Mutational analysis of a minibinder against an addiction module antitoxin

The target was an addiction module antitoxin from Hyphomicrobiales.

Target sequence: MVLETTRFDVLDHLKTPEERVAYLEAAFEDGDPSLIAHALGDVARSIGMTTVAKEAGITREALYRSLSENGDPKLSTLLGVMKALGLHLSVTATDKRAA

Starting binder sequence: MSKINFFLKLMKKALKSKSEAVREDGRIFKLAAKAFLRLIDKLGDEDVKEKLKKVIKEWIDFFKENGFIDKKEDDEELVEEMYEFLKDNRELFR

Modelled complex:
């Protein structure tokens, strides 16, 4: 076995619902789809991939593939995962004219 | 010179590293830092502040393992300085 460089492991820091929500908010604010998919995967792993897949109504393998580092999940998968996490999406205007 | 320039340079090195793993870990650290700064603003909880310092500690360990920081540097001092840097420079994360 070769000694590996330590990776930054965020999962130890995503234990509470508040931590998970704040992490996802940061990812969505960033706006990069691959980073959002990665962040959803981190939260799903912190809860349990099998549990999240079951609640989302897809196989564990399909969930893993959708939330991989090159994943671009379908909208239905995204919404299913959000529901499985006990969350819903809402929109907020970025300026007053949109209100 | 200033600690602000030092920490900005470290963040840039991670985000522009030739290693995909290092770049990805840098982006994830940025998200985690942003998340905990948001929690501190909303909750003001000392436990949340300590959790951010633990995130920073893992990032400092990562920097040392990847040769960005001298392993002889004091961990607790670096953690406190980086915590203050992040707190004072929130505009870098919006």
């Amino acid at each position: 076995m070769v000694l590996e460089t330590t990776r930054f492991d965020v999962l130890d820091h995503l234990k509470t619902p508040e931590e998970r929500v704040a992490y996802l908010e940061a990812a969505f604010e960033d706006g990069d789809p691959s980073l959002i998919a990665h962040a959803l995967g981190d939260v799903a792993r912190s809860i349990g991939m099998t549990t999240v897949a079951k609640e989302a109504g897809i196989t564990r393998e399909a969930l893993y593939r959708s939330l991989s580092e090159n994943g671009d999940p379908k909208l239905s998968t995204l919404l299913g995962v959000m529901k499985a996490l006990g969350l819903h999406l809402s929109v907020t205007a970025t300026d007053k004219r949109a209100a | 010179m200033s600690k602000i320039n030092f920490f900005l340079k470290l963040m840039k090195k991670a985000l522009k590293s030739k290693s995909e793993a290092v770049r990805e870990d840098g982006r994830i650290f940025k998200l985690a830092a942003k998340a905990f700064l948001r929690l501190i603003d909303k909750l003001g909880d000392e436990d949340v502040k300590e959790k951010l310092k633990k995130v920073i500690k893992e990032w400092i360990d990562f920097f040392k393992e990847n040769g960005f920081i001298d392993k002889k540097e004091d961990d607790e001092e670096l953690v406190e300085e980086m915590y203050e840097f992040l707190k004072d420079n929130r505009e870098l994360f919006r």

All structures and binding effects described here are computational predictions, with no measurements behind them.

The first variant carried L31S, and its predicted affinity for the target decreased sharply. In the starting design, L31 on binder helix 2 lay against target residues Y23, A26, A27 and L35. With serine there, the binder could not be placed reliably on the target. A small polar side chain probably could not fill this hydrophobic patch. The starting design remained the baseline.

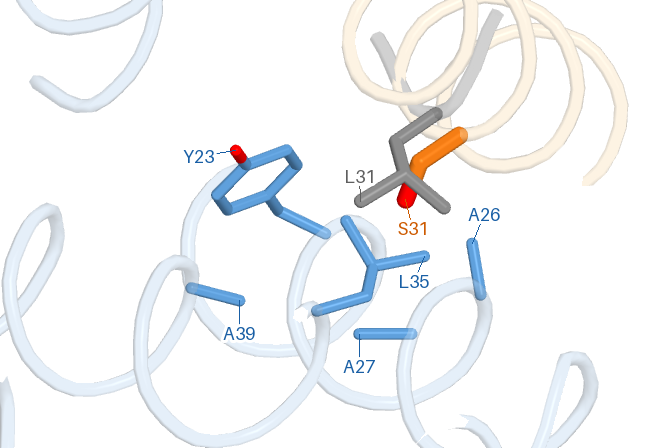
L31S near target Y23, A26, A27 and L35, with the old side chain in gray, the new one in orange and target residues in blue. Throughout, dashed lines are the polar contacts of just the one model drawn; some don't hold up in repeat predictions, and the text doesn't count them.

E24L, also on helix 2, improved modelled target engagement. The glutamate had rested against target H38 and hydrogen-bonded to it. Leucine kept the contact without the bond, and binder R27 gained a salt bridge to target D30. A nonpolar surface may have suited H38 better, and removing a negative charge may have helped against this acidic target. This variant became the baseline.

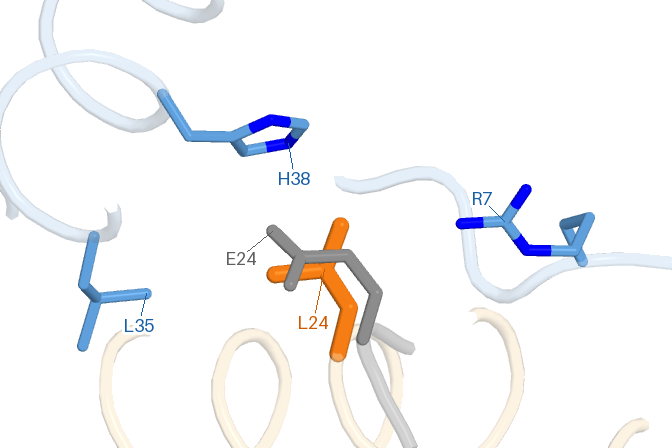
E24L with target R7, L35 and H38.

Predicted binding strength for the variant combining D25Q, W59E and F62N seemed level with the baseline. Q25 still touched target F8 but lacked the aspartate's hydrogen bond to its backbone. On helix 3, E59 gave up the tryptophan's contact with F8, and N62 only grazed target T6, R7 and F8, where phenylalanine had leaned on R7. Binder F29 also lost F8. These losses did not explain the unchanged outcome, and the mutations were not kept.

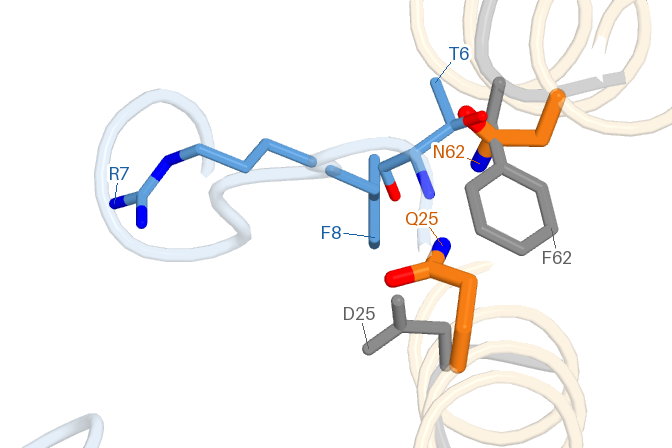
F62N and D25Q with target T6, R7 and F8.

Computed affinity after D25R alone stood below that of the baseline. Arginine hydrogen-bonded to target T5 in place of the aspartate's backbone bond and contact with target F8. Binder I28, F29 and W59 lost F8 as well. The long cationic side chain, close to target R7, may have unsettled the loop carrying F8. D25 was retained.

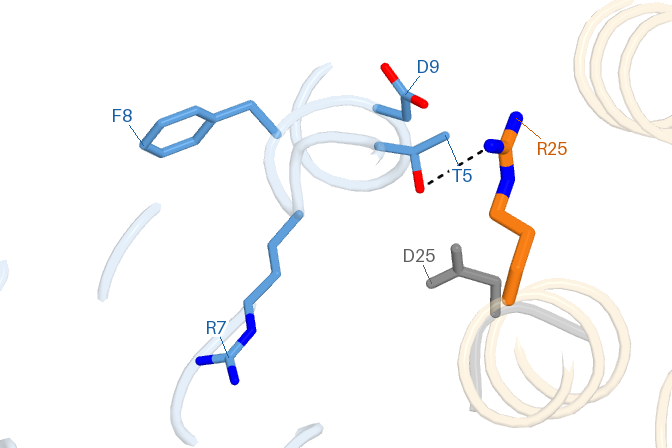
D25R with target T5, R7, F8 and D9.

The F36Y variant's predicted affinity was maintained. Like phenylalanine, the tyrosine on helix 2 sat against target H13 and E19, and it added hydrogen bonds to both. Binder K54 also reached H13, but binder D25 lost its hold on target F8 and binder F62 left target R7. The gains and losses may have cancelled, and the baseline was unchanged.

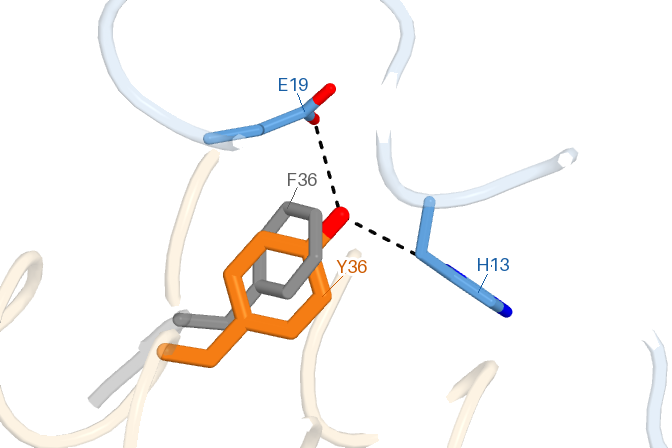
F36Y with target H13 and E19.

Together, K30V, F36Y and E58D improved modelled engagement. Binder position 30 made no lasting target contact as lysine or valine. Y36 kept its contacts and hydrogen-bonded to target E19 and the backbone of target H13. On helix 3, D58 preserved the glutamate's contact with target F8 and hydrogen bond to H13, but lost a bond to the target D9 backbone and lay near the like-charged target D12. Since F36Y alone had been neutral, the gain presumably involved the other mutations or the combination. All three entered the baseline.

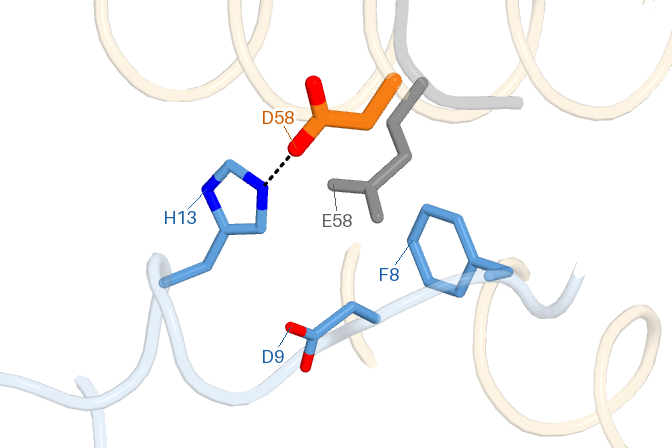
E58D with target F8, D9 and H13.

Binding strength computed for R38K appeared equal to that of the baseline. The arginine on helix 2 had lain along target E25 and formed a salt bridge with it. Lysine touched target E25 and A26 and paired with target E29 instead, while binder K34 lost its own bridge to E29 and binder V55 lost target F8. Either cation seemed able to serve this acidic stretch, and R38 stayed.

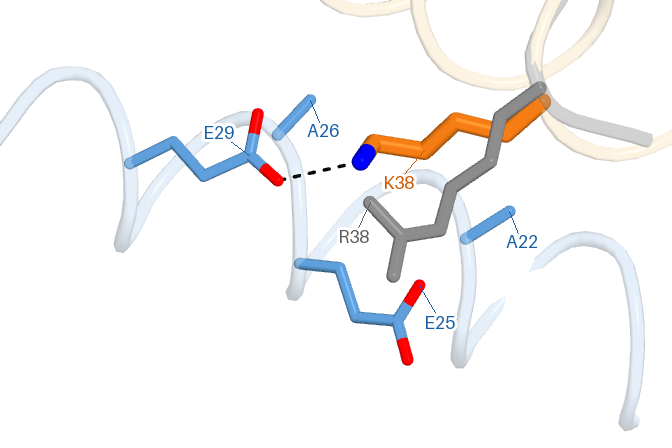
R38K with target A22, E25, A26 and E29.

After E65D, predicted affinity stood level with the baseline. The glutamate on helix 3 had no persistent partner on the target, whereas the shorter aspartate touched target T6. This peripheral contact apparently added little, and the mutation was not adopted.

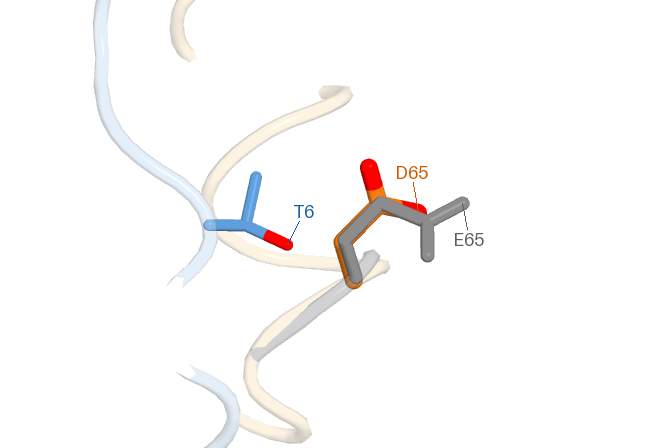
E65D with target T6.

The A21S variant also maintained its computed affinity. Serine on helix 2 met target R7, which alanine had not consistently reached in the baseline, and binder K54 gained target H13. Meanwhile, binder K34 lost its salt bridge to target E29, and binder V55 and D58 lost target F8. With no net benefit from the exchange, A21 was kept.

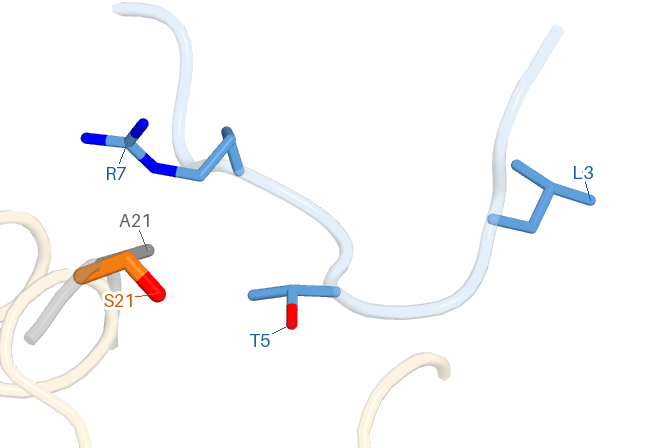
A21S with target L3, T5 and R7.

L39K greatly reduced modelled target engagement. The leucine on helix 2 had covered target E18, E19 and A22, whereas lysine only brushed E18. Binder A35, Y36 and R38 lost contact with target Y23, H13 and E25, respectively, although binder I28 gained Y23. Despite the nearby acids, the site seemed to need a nonpolar group against A22 and the aliphatic parts of the glutamates. The mutation was discarded.

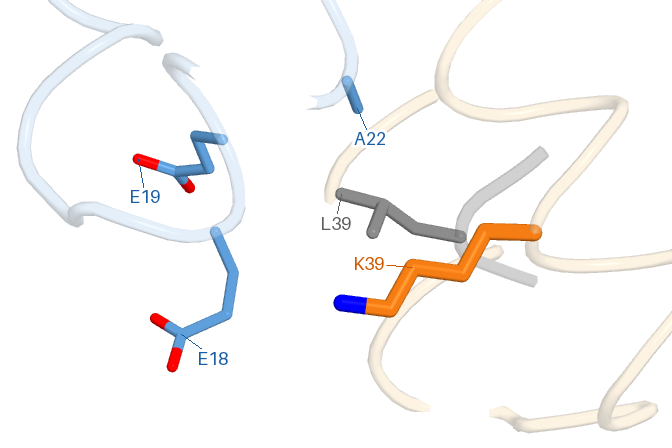
L39K with target E18, E19 and A22.

Predicted binding for L24H seemed weaker than for the baseline. Histidine kept the leucine's contact with target H38 and added a hydrogen bond, but binder W59 and F62 lost target F8 and R7, respectively. Glutamate and histidine had now both bonded to H38 and both fared worse than leucine, suggesting that nonpolar contact mattered more here. L24 was retained.

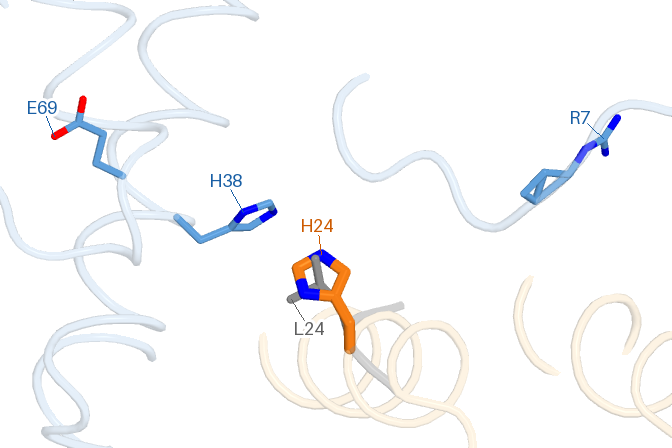
L24H with target R7, H38 and E69.

Computed affinity after F62Y stood above that of the baseline. Phenylalanine had contacted target R7, and tyrosine extended this to target F8. Binder L24 gained target E69 and binder K54 gained target H13, while binder K34 lost its bridge to target E29 and binder V55 and D58 lost F8. Broader coverage of the target loop may have helped, although the earlier neutral variant containing F62N suggested that an aromatic ring was not indispensable. This variant became the baseline.

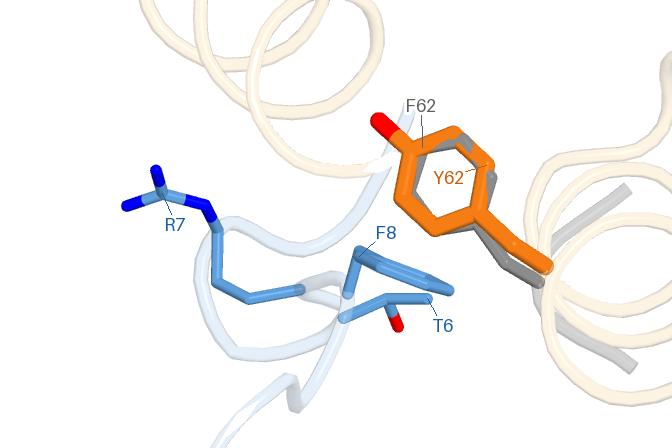
F62Y with target T6, R7 and F8.

When R38K was introduced into this baseline, predicted affinity was again maintained. Arginine here formed salt bridges with target E25 and E29. Lysine kept the bridge to E29 and lay against target E25 and A26. The result supported the view that these cations were interchangeable, and R38 remained.

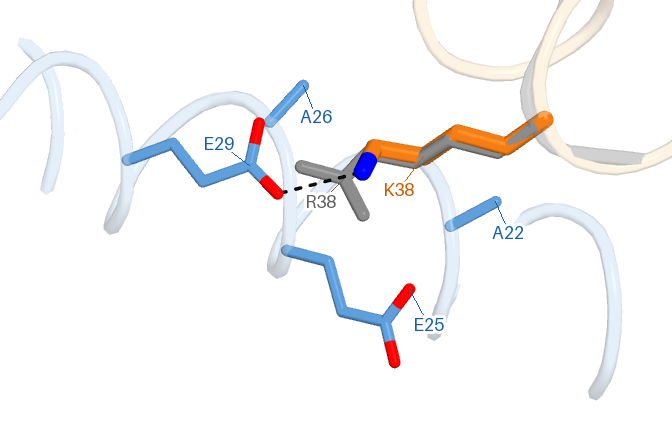
R38K with target A22, E25, A26 and E29.

D47K left modelled engagement comparable to the baseline. Neither side chain at this helix 3 position made sustained contact with the target, so the charge reversal was probably too remote to matter. It was not carried forward.

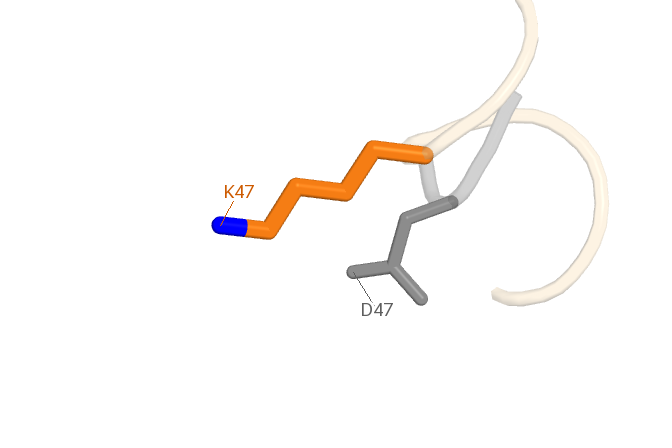
D47K, with no target residue near enough to be drawn.

Binding strength for the variant combining D47K, D61L and E81D was predicted to be level with the baseline. These positions, on helices 3 and 4, had no stable target contacts before or after mutation. Binder Y62 gained target T6 and binder K54 lost target H13, apparently with little net effect. The baseline was unchanged.

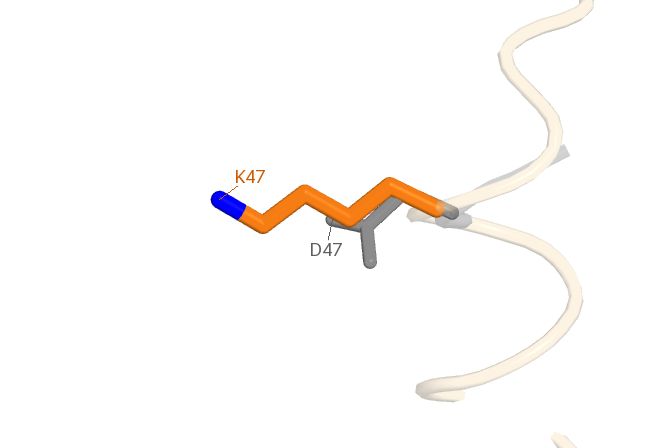
D47K in the combined variant, with no target residue close enough to appear.

After R27K, A35P and E65R, computed affinity stood far below that of the baseline. On helix 2, R27 had formed salt bridges with target D30 and D32 and rested on D32 and target L35, whereas lysine only skimmed the latter two. P35 kept the alanine's contact with target A22 but exchanged target Y23 for A26. R65 hydrogen-bonded to the target R7 backbone, where glutamate had merely grazed T6. Binder Y36, R38 and L39 lost contacts with target H13, E25 and E18, respectively, and binder D58 approached the like-charged target D12. Proline may have distorted helix 2, but no mutation was isolated, and none was kept.

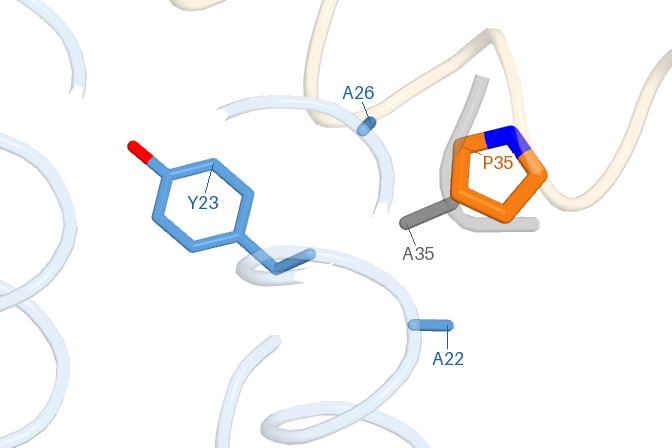
A35P with target A22, Y23 and A26.

With E20K, R27I and L39I, predicted affinity decreased. K20 relieved a like-charge pairing with target E69 but made only marginal contact with it and target N70. I27 kept target L35 and gave up the salt bridges to target D30 and D32, while I39 touched the same residues as leucine. Binder L24 lost E69, and binder Y36 lost its bond to the target H13 backbone. The missing salt bridges were a plausible but unproven cause, and the baseline stood.

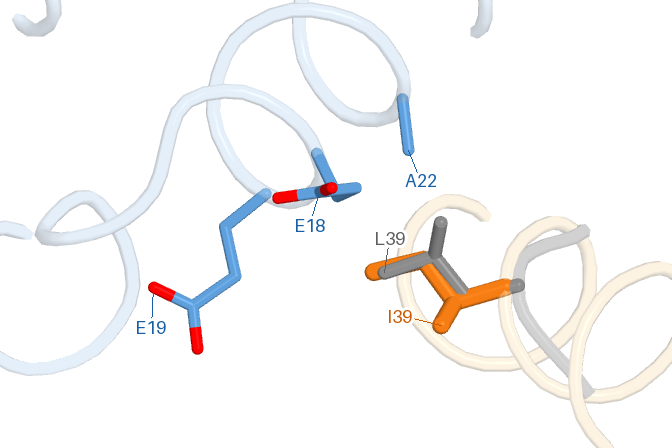
L39I with target E18, E19 and A22.

The combination of R27E, L31R and R38T strongly reduced modelled engagement. E27 still touched target L35, but replaced the arginine's salt bridges with a negative charge beside target D30. R31 contacted target Y23, A26 and A27 but lost L35, placing a charge in the hydrophobic patch. T38 no longer engaged target E25 or E29. Each change could have contributed, and the variant was discarded.

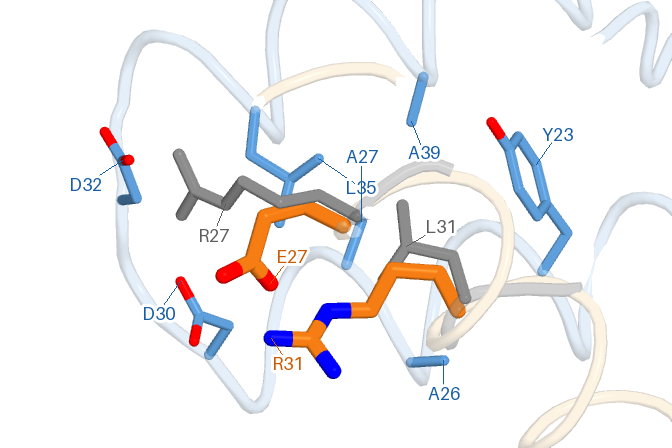
L31R and R27E with target Y23, A26, A27, D30, D32 and L35.

The best design was the baseline established by F62Y, carrying E24L, K30V, F36Y, E58D and F62Y. It was predicted to bind far better than the starting design, and its interface was modelled with confidence.

Final binder sequence: MSKINFFLKLMKKALKSKSEAVRLDGRIFVLAAKAYLRLIDKLGDEDVKEKLKKVIKDWIDYFKENGFIDKKEDDEELVEEMYEFLKDNRELFR

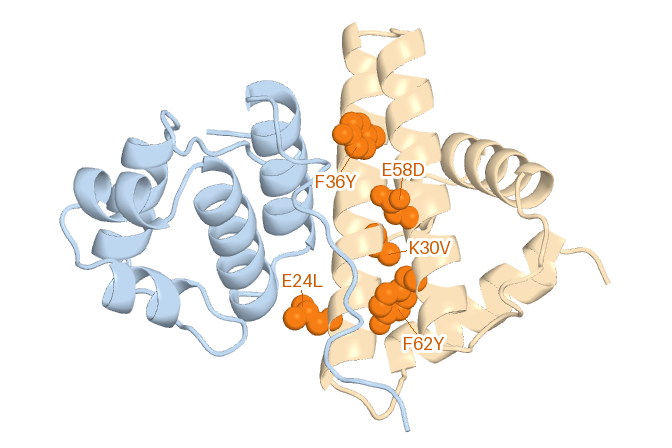
The final complex, with the target in pale blue, the binder in pale orange and side chains that differ from the start as orange spheres.

Overall, the predictions favored a binder with a nonpolar face on helix 2. The clearest requirements were leucine-like side chains at binder position 31, against target Y23, A26, A27 and L35, and at position 39, against target E18, E19 and A22. Leucine was also preferred at position 24, beside target H38. The target loop around R7 and F8 was held by binder D25, I28, F29, W59 and Y62, with tyrosine preferred to phenylalanine at 62, although this region tolerated some combined polar substitutions. Binder Y36 and D58 hydrogen-bonded to target H13, but their benefit appeared only jointly and alongside V30.

Positive charge suited the acidic edges of the site. Arginine or lysine served at binder position 38, facing target E25 and E29. Arginine at 27, facing target D30 and D32, appeared favorable, though it was never replaced alone. Changes at 21, 47, 61, 65 and 81 offered no gain. The predictions argued against serine at 31, lysine at 39, arginine at 25 and polar residues at 24. On the weaker evidence of combined mutations, they also disfavored arginine at 31, proline at 35, and removal of the positive charges at 27 and 38.